# An antibody Fv against a putative dehydratase from Zhouia amylolytica

The target is a putative pterin-4-alpha-carbinolamine dehydratase from Zhouia amylolytica.

Target sequence: MSILSEDLIKIKLQELEYWDYIDGALHTSLDFKSFRDAFAMMTRIAFEAEAQNHHPDWSNVYNNLSIKLFTHDAGGVTEKDIKMATSIENIIKGE

The site spans a helix bearing Asp7, Lys10, Ile11 and Gln14, a loop from Leu16 to Trp19, strands bearing Asp20 and Thr28 to Asp31, and nearby Phe32 and Ile92.

Starting binder: VH: DVQLQESGPSLVKPSQTLSLTCSVTGDSKFVASRSWIRKFPGNRLEYMGYVSNNRETYYNPSLKSRISITRDTSKNQYYLDLNSVTTEDTATYYCANLRLNYWGQGTLVTVSA VL: DIVLTQSPATLSVTPGNSVSLSCRASQSVSALLHWYQQKSHESPRLLIKYAETRESGIPSRFRGRGRGTRFRLSINSVETEDFGMYFCQQDKTNPYTFGGGTKLEIK

The two are predicted to dock like this:
Amino acid sequence: MSILSEDLIKIKLQELEYWDYIDGALHTSLDFKSFRDAFAMMTRIAFEAEAQNHHPDWSNVYNNLSIKLFTHDAGGVTEKDIKMATSIENIIKGE
Amino acid sequence: DVQLQESGPSLVKPSQTLSLTCSVTGDSKFVASRSWIRKFPGNRLEYMGYVSNNRETYYNPSLKSRISITRDTSKNQYYLDLNSVTTEDTATYYCANLRLNYWGQGTLVTVSA
Amino acid sequence: DIVLTQSPATLSVTPGNSVSLSCRASQSVSALLHWYQQKSHESPRLLIKYAETRESGIPSRFRGRGRGTRFRLSINSVETEDFGMYFCQQDKTNPYTFGGGTKLEIK
């Protein structure tokens, strides 16, 4: 799996409102109205991560969900990360 | 549909801090990364900086640490503070998304004695 | 900072004719160059993103091309609503920068 250049990452992120490229990885931070809503969203994302066999590096504190995507085996951001970020974007926009 | 609206004083005296608010309304389910841009008299545009949804900030070095961009997640509001203003800071101030594909209406701020 | 130089500063055109606006970058910005229109008393409006892609809702008479340091915006068959200011903008390198603008006005 080939590491994407920063320029190509920016182009591929053009349709993703909530994702930024920071320190070699894709990042988002989502604030929900409640812990229940954050956990429910994590559950939906978890099913997608299992389906793609690509799992985020994420953390949850109360109503905040922070997600980091990168491909460990490649040592950078790959198409797998873009695909997962796009799936998550569609989930959160579609709710 | 997301809508951005800048608000704040239209007149600020030299040496004071210019403080503006960007309010986000419409179909915005989560806090996103937001930018501030200003347009000087004479049609010169200057990118001022952003705050990301991950609370990372970037500030244009031209503003020499006079600038602070913050946010209030519960209100879905973003704030611009520009310290120690001079008449050269007279401009129309805009908030926008990080990729600058949609902008607020803009607010004219005049700095004069 | 990456300097974007737009030419000409002012372009006078009769509606129905076609025009081309130039933006030159002081160093390569790859394809990370965007075009905006700003009419009097309005906010900037994104026309072309990533050098060549029209933003949704932008008429097909607007076309962008270029890569690296040289970029052009073409307007085929200029309409009366097209008069106003046009700016290029790069987001390859922070700080993001804008060109000085081209004023498109009626001849």

H: and L: mark heavy- and light-chain residues, numbered sequentially along each chain; unprefixed residues are the target's. Each variant is built on and compared with the reference, the best design so far. All structures and effects of changes are inferred from computational predictions, not measured.

## Histidine in place of H:Lys29, tryptophan in place of H:Asn53

Q: Tell me if this pair is predicted to compromise binding.

A: Yes, severely. H:Trp53 rests on His27, Thr28 and Ser29, without asparagine's hydrogen bonds to Thr28 and the Tyr18 backbone. H:His29 trades a hydrogen bond to the Lys93 backbone for bonds to the Asp31 backbone and packing on Leu30 and Phe32. Neighbouring H:Phe30 loses Asp31 and Phe32. Either change could be responsible.

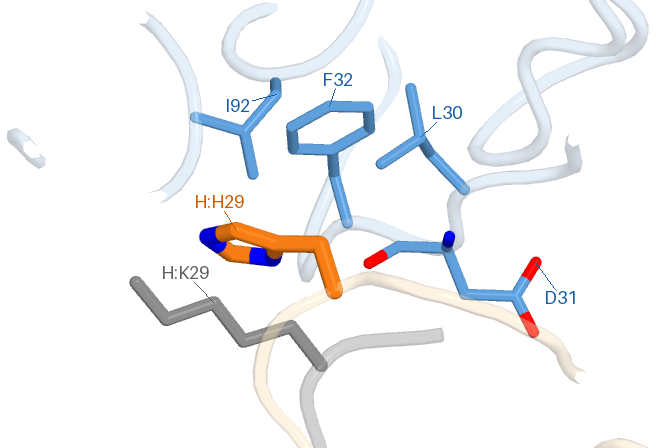
Histidine (orange) in place of H:Lys29 (gray, overlaid from the old binder), near target Leu30, Asp31 and Phe32 (blue). Only one of the repeated predictions is pictured each time, with dashes for its possible hydrogen bonds; the text follows the consensus of the predictions, so the two can differ.

## Glutamine in place of H:Ser33

Q: Categorise its predicted effect: affinity-enhancing, affinity-reducing or affinity-neutral.

A: Strongly affinity-reducing. Serine in CDR-H1 hydrogen-bonds to Asp20, whereas glutamine only leans against it, and H:Phe30 and H:Thr73 lose Asp31. The longer side chain probably crowds this spot.

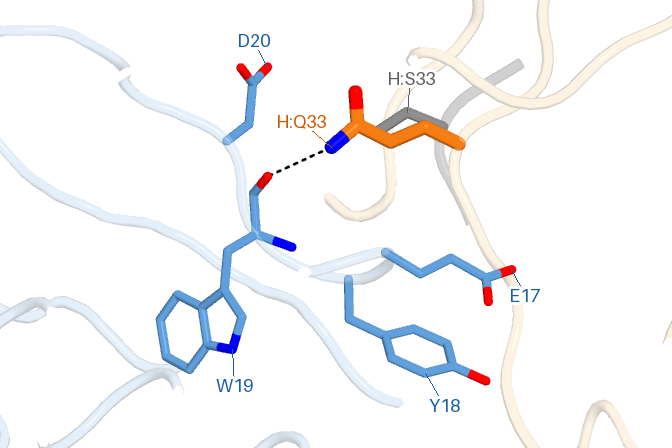
Glutamine in place of H:Ser33, with Glu17 to Asp20.

## Tyrosine in place of H:Asn53, phenylalanine in place of L:Lys49

Q: Should I expect these to leave binding intact, or change it?

A: Expect a large change for the worse. No reliable pose emerges, so the new contacts are unknown. Framework L:Lys49 only grazes Gln14 in the reference, making the replacement of hydrogen-bonding H:Asn53 the likelier cause.

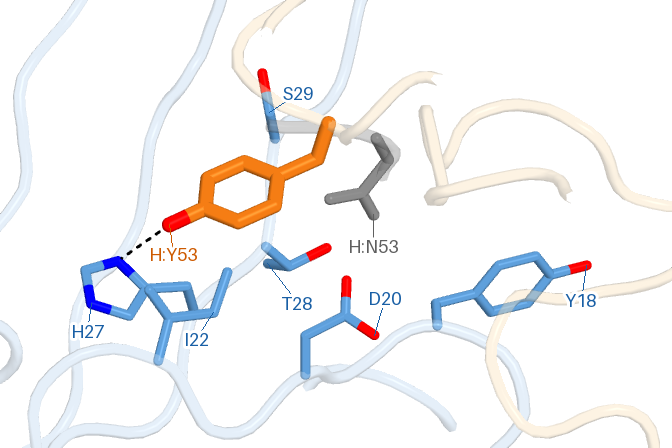
Tyrosine in place of H:Asn53, with Tyr18, Thr28 and Ser29.

## Histidine in place of H:Leu98, serine in place of L:Thr93

Q: Can you tell me whether these improve or worsen predicted binding?

A: They improve it, and both carry forward into the new reference. The contacts do not explain why: H:98 in CDR-H3 just brushes Asp20 before and after, and neither residue at L:93 holds a steady target contact.

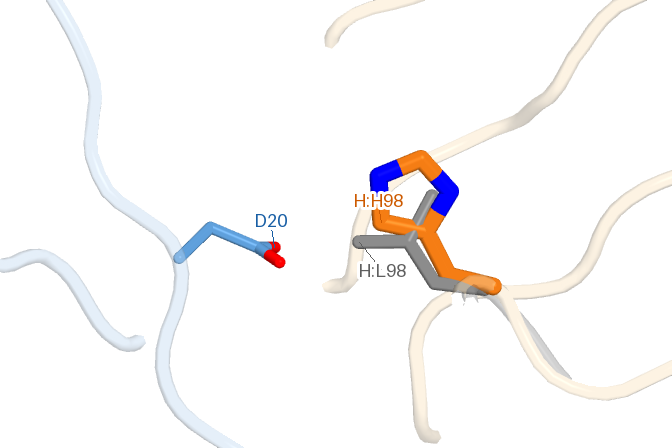
Histidine in place of H:Leu98, with Asp20.

## Tryptophan in place of H:Asn53

Q: Tell me if this change alone compromises predicted binding.

A: It does, badly. In the reference, this CDR-H2 asparagine hydrogen-bonds to Thr28 and the backbones of Tyr18 and Ser29. Tryptophan offers only packing on His27, Ser29 and Ser66, and H:Ala32 loses Tyr18. A compact amide, able to donate and accept hydrogen bonds, seems to suit this strand better than a bulky ring.

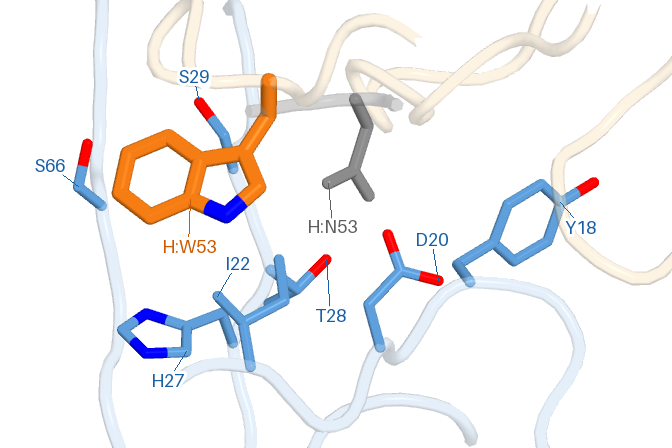
Tryptophan in place of H:Asn53, with Tyr18, His27, Thr28, Ser29 and Ser66.

## Histidine in place of H:Asn54, threonine in place of L:Lys49, glutamate in place of L:Asp91

Q: Do these enhance, reduce or preserve modelled affinity?

A: They reduce it. L:Lys49 packs against and hydrogen-bonds to Gln14 in the current reference, and shorter threonine hardly reaches it. That loss may outweigh new packing by H:His54 on His27 and by L:Glu91 on Lys10. The reference stands.

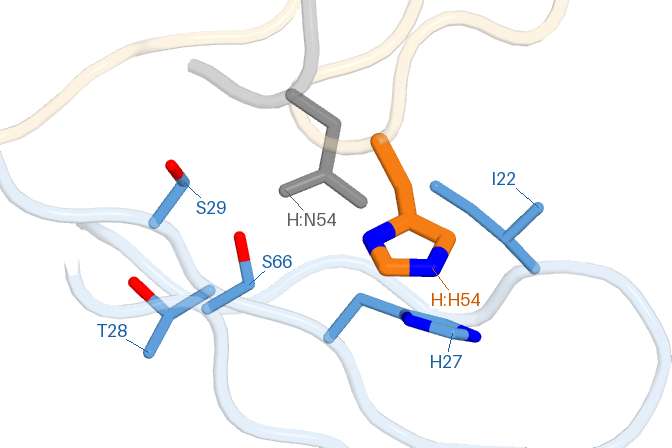
Histidine in place of H:Asn54, with Ile22, His27 and Ser29.

## Histidine in place of H:Arg99, asparagine in place of L:Asp91

Q: Should I expect binding to stay intact, or change?

A: It is predicted to stay about the same, so neither change is kept. Arginine hydrogen-bonds to the backbones of Leu13, Leu16 and Trp19. Histidine bonds to the Glu17 backbone instead and still packs on Leu13, which may compensate. L:91 bonds to Lys10 through its own backbone, which asparagine preserves.

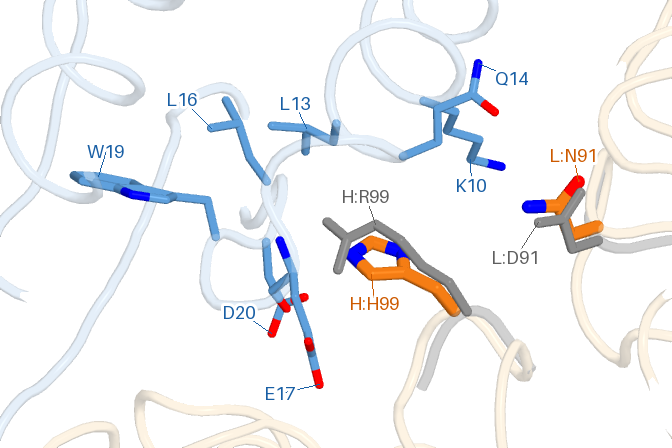
Histidine in place of H:Arg99 and asparagine in place of L:Asp91, with Lys10, Leu13, Leu16, Glu17 and Trp19.

## Threonine in place of H:Asn54

Q: Does this improve or worsen predicted binding?

A: Neither; it looks neutral, and the reference stays. Asparagine skims Ile22, His27 and Ser29, while threonine settles against Thr28. This position appears to contribute little with either.

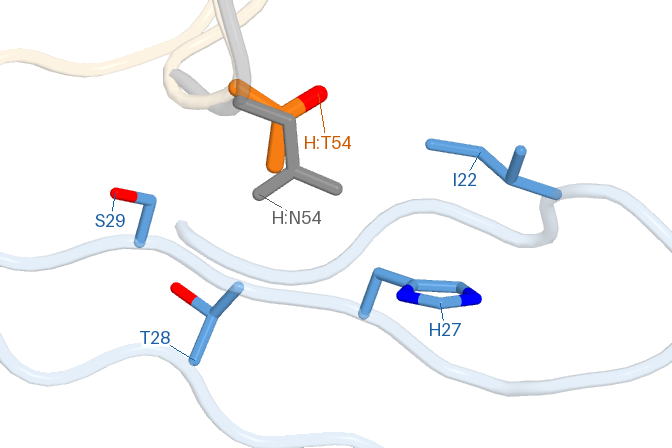
Threonine in place of H:Asn54, with Ile22, His27, Thr28 and Ser29.

## Alanine in place of H:Ser33, asparagine in place of L:Asp91

Q: Tell me if this pair is expected to compromise binding.

A: No, predicted binding is about level, and the reference is unchanged. Alanine gives up the hydrogen bond to Asp20, but H:Ser52 and H:Asn54 step in, and L:Asn91 keeps the backbone bond to Lys10. Given the glutamine result, smallness may matter more at H:33 than the hydroxyl.

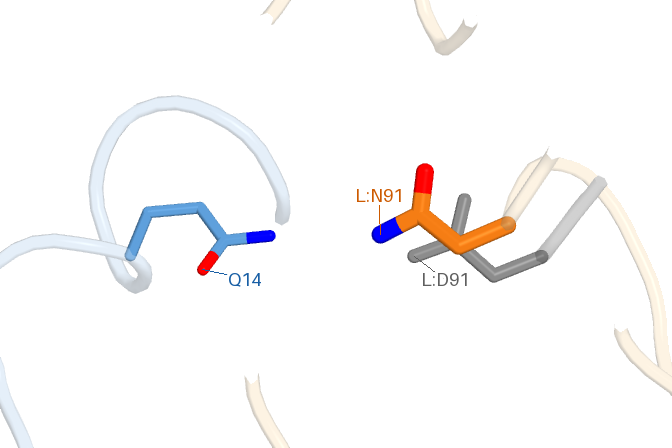
Asparagine in place of L:Asp91, with Gln14.

## Glutamine in place of H:Asn101

Q: Categorise this change by its predicted effect on affinity.

A: Affinity-enhancing; this variant becomes the reference. Asparagine has no lasting target contact, whereas glutamine hydrogen-bonds to the Gln14 backbone. One extra methylene apparently brings the same amide within reach. H:Asn53 also gains packing on Ser29.

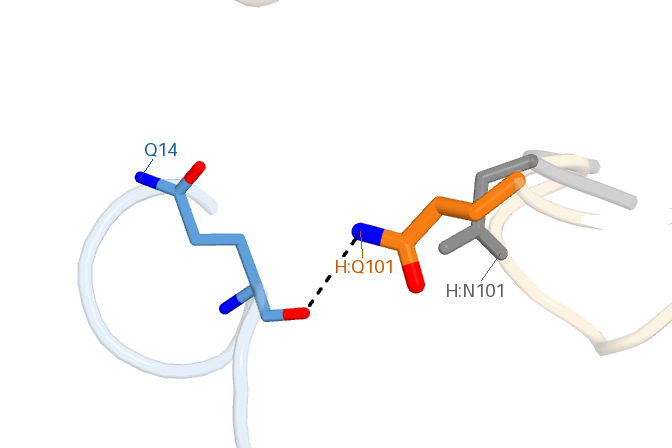
Glutamine in place of H:Asn101, with Gln14.

## Valine in place of H:Phe30, tyrosine in place of H:Arg99, tyrosine in place of L:Lys92

Q: Should I expect these to leave binding intact?

A: No, expect it to be far weaker. Phenylalanine covers Tyr18, Leu30, Asp31, Phe32 and Ile92, a largely hydrophobic patch that valine seems too short to reach. H:Tyr99 keeps only packing on Gln14, and L:Tyr92 forfeits lysine's salt bridge with Asp7. With three anchors disturbed, the blame cannot be apportioned.

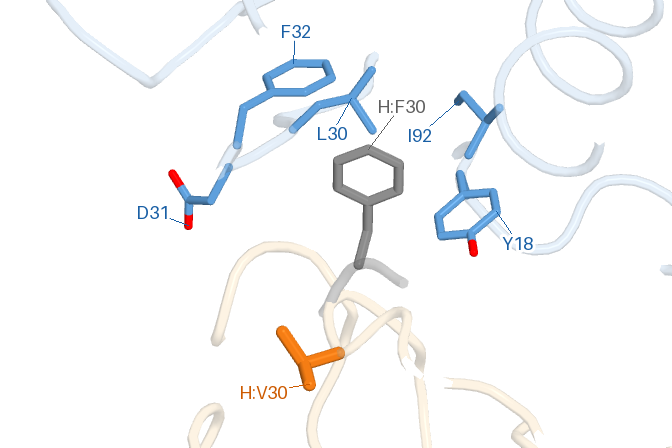
Valine in place of H:Phe30, with Tyr18, Leu30, Phe32 and Ile92.

## Methionine in place of H:Ser52, glutamate in place of L:Leu32

Q: Can you tell me whether these improve or worsen modelled binding?

A: They worsen it greatly. Leucine in CDR-L1 lies against Asp7, Lys10 and Ile11. Glutamate gains a salt bridge with Lys10 but loses Ile11 and brings negative charge close to Asp7, a plausible penalty. H:Met52 adds packing on Asp20 and Ile22; its own effect is unresolved.

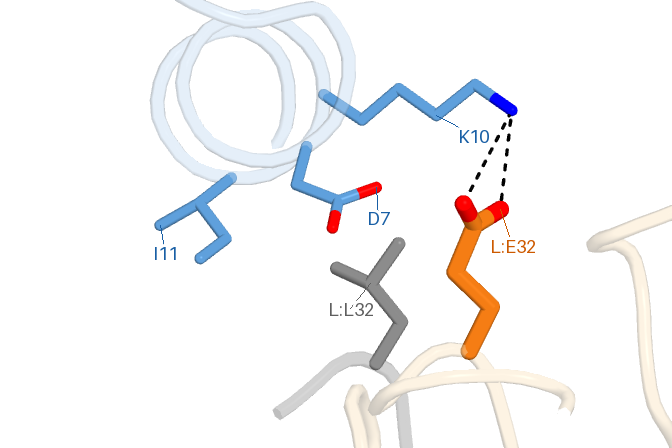
Glutamate in place of L:Leu32, with Asp7, Lys10 and Ile11.

## Asparagine in place of H:Arg34, leucine in place of H:Gln101, tryptophan in place of L:Lys92

Q: Tell me if these compromise predicted binding.

A: Yes, it weakens. The salt bridges from H:Arg34 to Glu17 and L:Lys92 to Asp7 disappear, as does H:Gln101's hydrogen bond. H:Phe30 also leaves Tyr18, Leu30 and Asp31. Tryptophan's packing on Asp7 and Lys10 apparently cannot repay these losses.

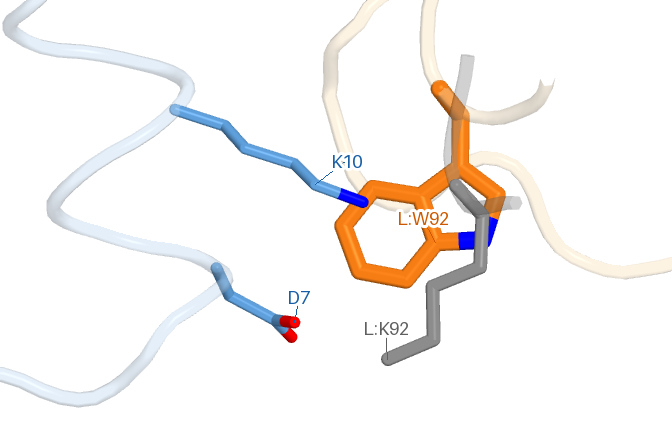
Tryptophan in place of L:Lys92, with Asp7 and Lys10.

## Lysine in place of H:Arg99, glycine in place of L:Leu32

Q: Is this pair affinity-enhancing, affinity-reducing or affinity-neutral in the prediction?

A: Sharply affinity-reducing. Lysine largely mimics arginine, bonding to the backbones of Leu16, Glu17 and Trp19, and adds a salt bridge with Asp20. Glycine, lacking a side chain, abandons all of leucine's helix contacts, so it is the stronger suspect.

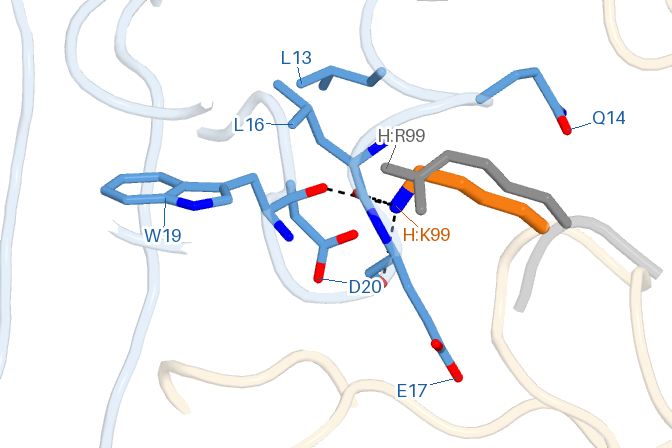
Lysine in place of H:Arg99, with Leu16, Glu17, Trp19 and Asp20.

## Aspartate in place of H:Phe30, asparagine in place of H:Ser33, glutamate in place of L:Asp91

Q: Should I expect these to preserve binding, or change it?

A: Expect it to change much for the worse. H:Asp30 retains only Tyr18, and its charge probably suits the hydrophobic patch poorly. H:Asn33 and L:Glu91 keep the bonds to Asp20 and Lys10, but the binder shifts, breaking H:Arg34's salt bridge and H:Asn53's bond to Thr28.

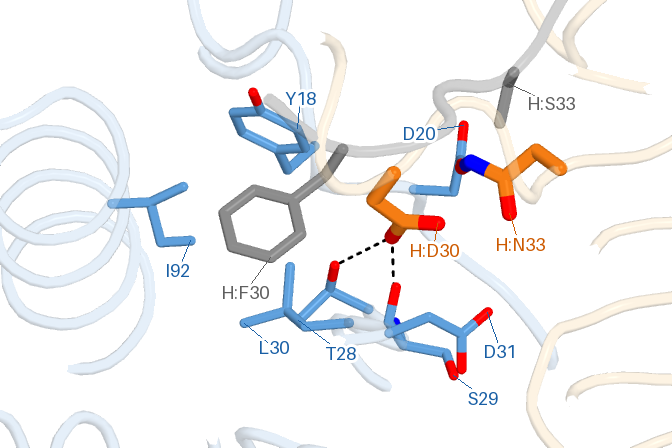
Aspartate in place of H:Phe30 and asparagine in place of H:Ser33, with Tyr18, Asp20, Leu30 and Ile92.

## Isoleucine in place of H:Arg99, asparagine in place of L:Lys49

Q: Do these improve or worsen predicted binding?

A: They worsen it markedly, and the pose moves. Isoleucine touches Gln14, but its side chain cannot donate hydrogen bonds to the target backbone as arginine does. L:Asn49 still bonds to Gln14 but lacks lysine's salt bridge with Glu15. Both losses may contribute.

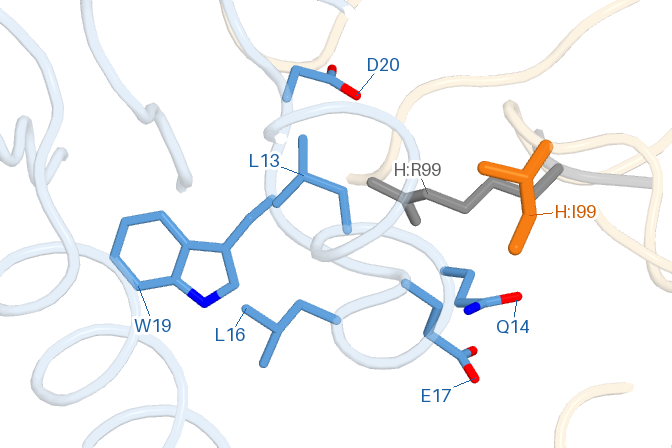
Isoleucine in place of H:Arg99, with Leu13, Gln14, Leu16 and Trp19.

## Asparagine in place of H:Arg99, threonine in place of H:Gln101, isoleucine in place of L:Leu32

Q: Tell me if these are predicted to compromise binding.

A: Yes, heavily. Both shortened CDR-H3 side chains lose their hydrogen bonds to the target backbone, leaving only contact with Gln14. L:Ile32 keeps Asp7 but misses Lys10 and Ile11. Similar chemistry seems insufficient without the reach and shape, though no change is isolated.

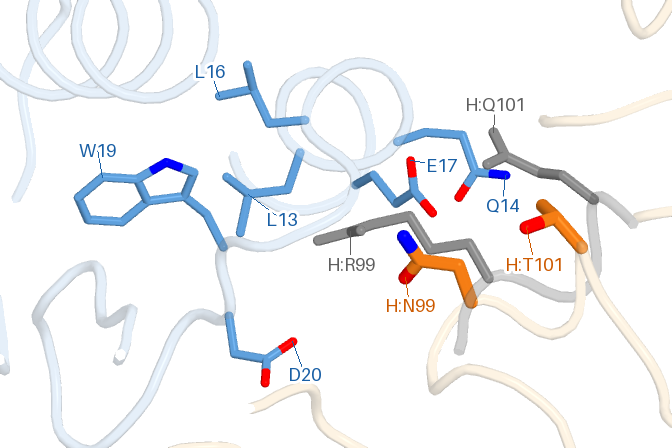
Asparagine in place of H:Arg99 and threonine in place of H:Gln101, with Leu13, Gln14, Leu16 and Trp19.

## Leucine in place of H:Phe30, leucine in place of H:Ser52, phenylalanine in place of L:Asp91

Q: Categorise the predicted effect of these changes on affinity.

A: Affinity-enhancing, and all three are kept. H:Leu30 holds phenylalanine's contacts except Asp31. H:Leu52 packs against Asp20, which serine barely meets, and L:Phe91 swaps a backbone bond to Lys10 for packing on Lys10 and Gln14. H:Arg99 gains a salt bridge with Asp20, and L:His34 takes over Gln14 from L:Lys49. Fuller packing may explain the gain, but no single change can be credited.

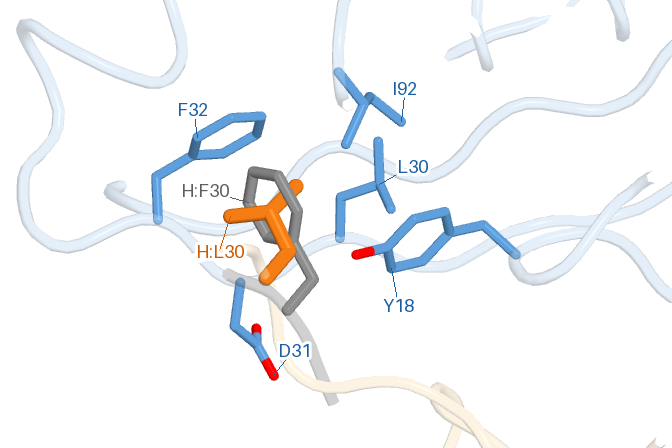
Leucine in place of H:Phe30, with Tyr18, Leu30, Phe32 and Ile92.

## What this target wants

That last variant is the best overall, with a confidently modelled interface and far better predicted binding than the start. It carries H:Leu30, H:Leu52, H:His98, H:Gln101, L:Phe91 and L:Ser93.

Final binder: VH: DVQLQESGPSLVKPSQTLSLTCSVTGDSKLVASRSWIRKFPGNRLEYMGYVLNNRETYYNPSLKSRISITRDTSKNQYYLDLNSVTTEDTATYYCANHRLQYWGQGTLVTVSA VL: DIVLTQSPATLSVTPGNSVSLSCRASQSVSALLHWYQQKSHESPRLLIKYAETRESGIPSRFRGRGRGTRFRLSINSVETEDFGMYFCQQFKSNPYTFGGGTKLEIK

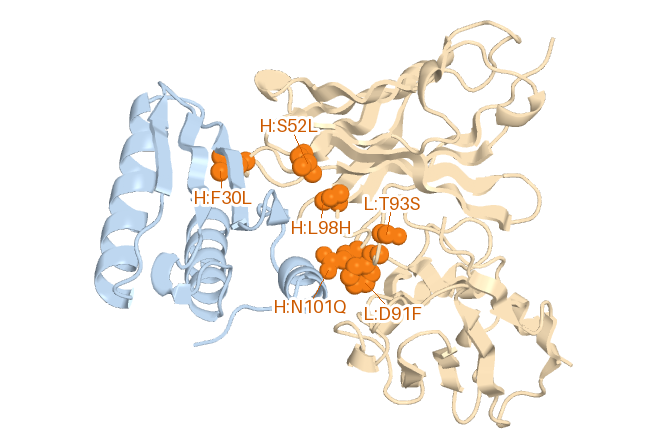
The final complex, target pale blue and binder pale orange, with side chains that differ from the start as orange spheres.

The predictions favor a sizeable hydrophobic side chain, leucine or phenylalanine, at H:30 against Tyr18, Leu30, Phe32 and Ile92, and leucine at L:32 against the helix. Leucine at H:52 and phenylalanine at L:91 add packing, although their support comes from one shared variant.

Polar positions appear to need a precise fit: asparagine at H:53, glutamine at H:101, and a donor at H:99 that reaches the target loop's backbone, such as arginine or possibly histidine. The favored design also pairs H:Arg34 with Glu17, L:Lys49 with Glu15 and L:Lys92 with Asp7.

The clearest predicted penalties come from tryptophan at H:53 and glutamine at H:33, where small residues fare better. With less certainty, since these changes come in groups, the predictions argue against valine or aspartate at H:30, glutamate, glycine or isoleucine at L:32, and side chains at H:99 that miss the backbone.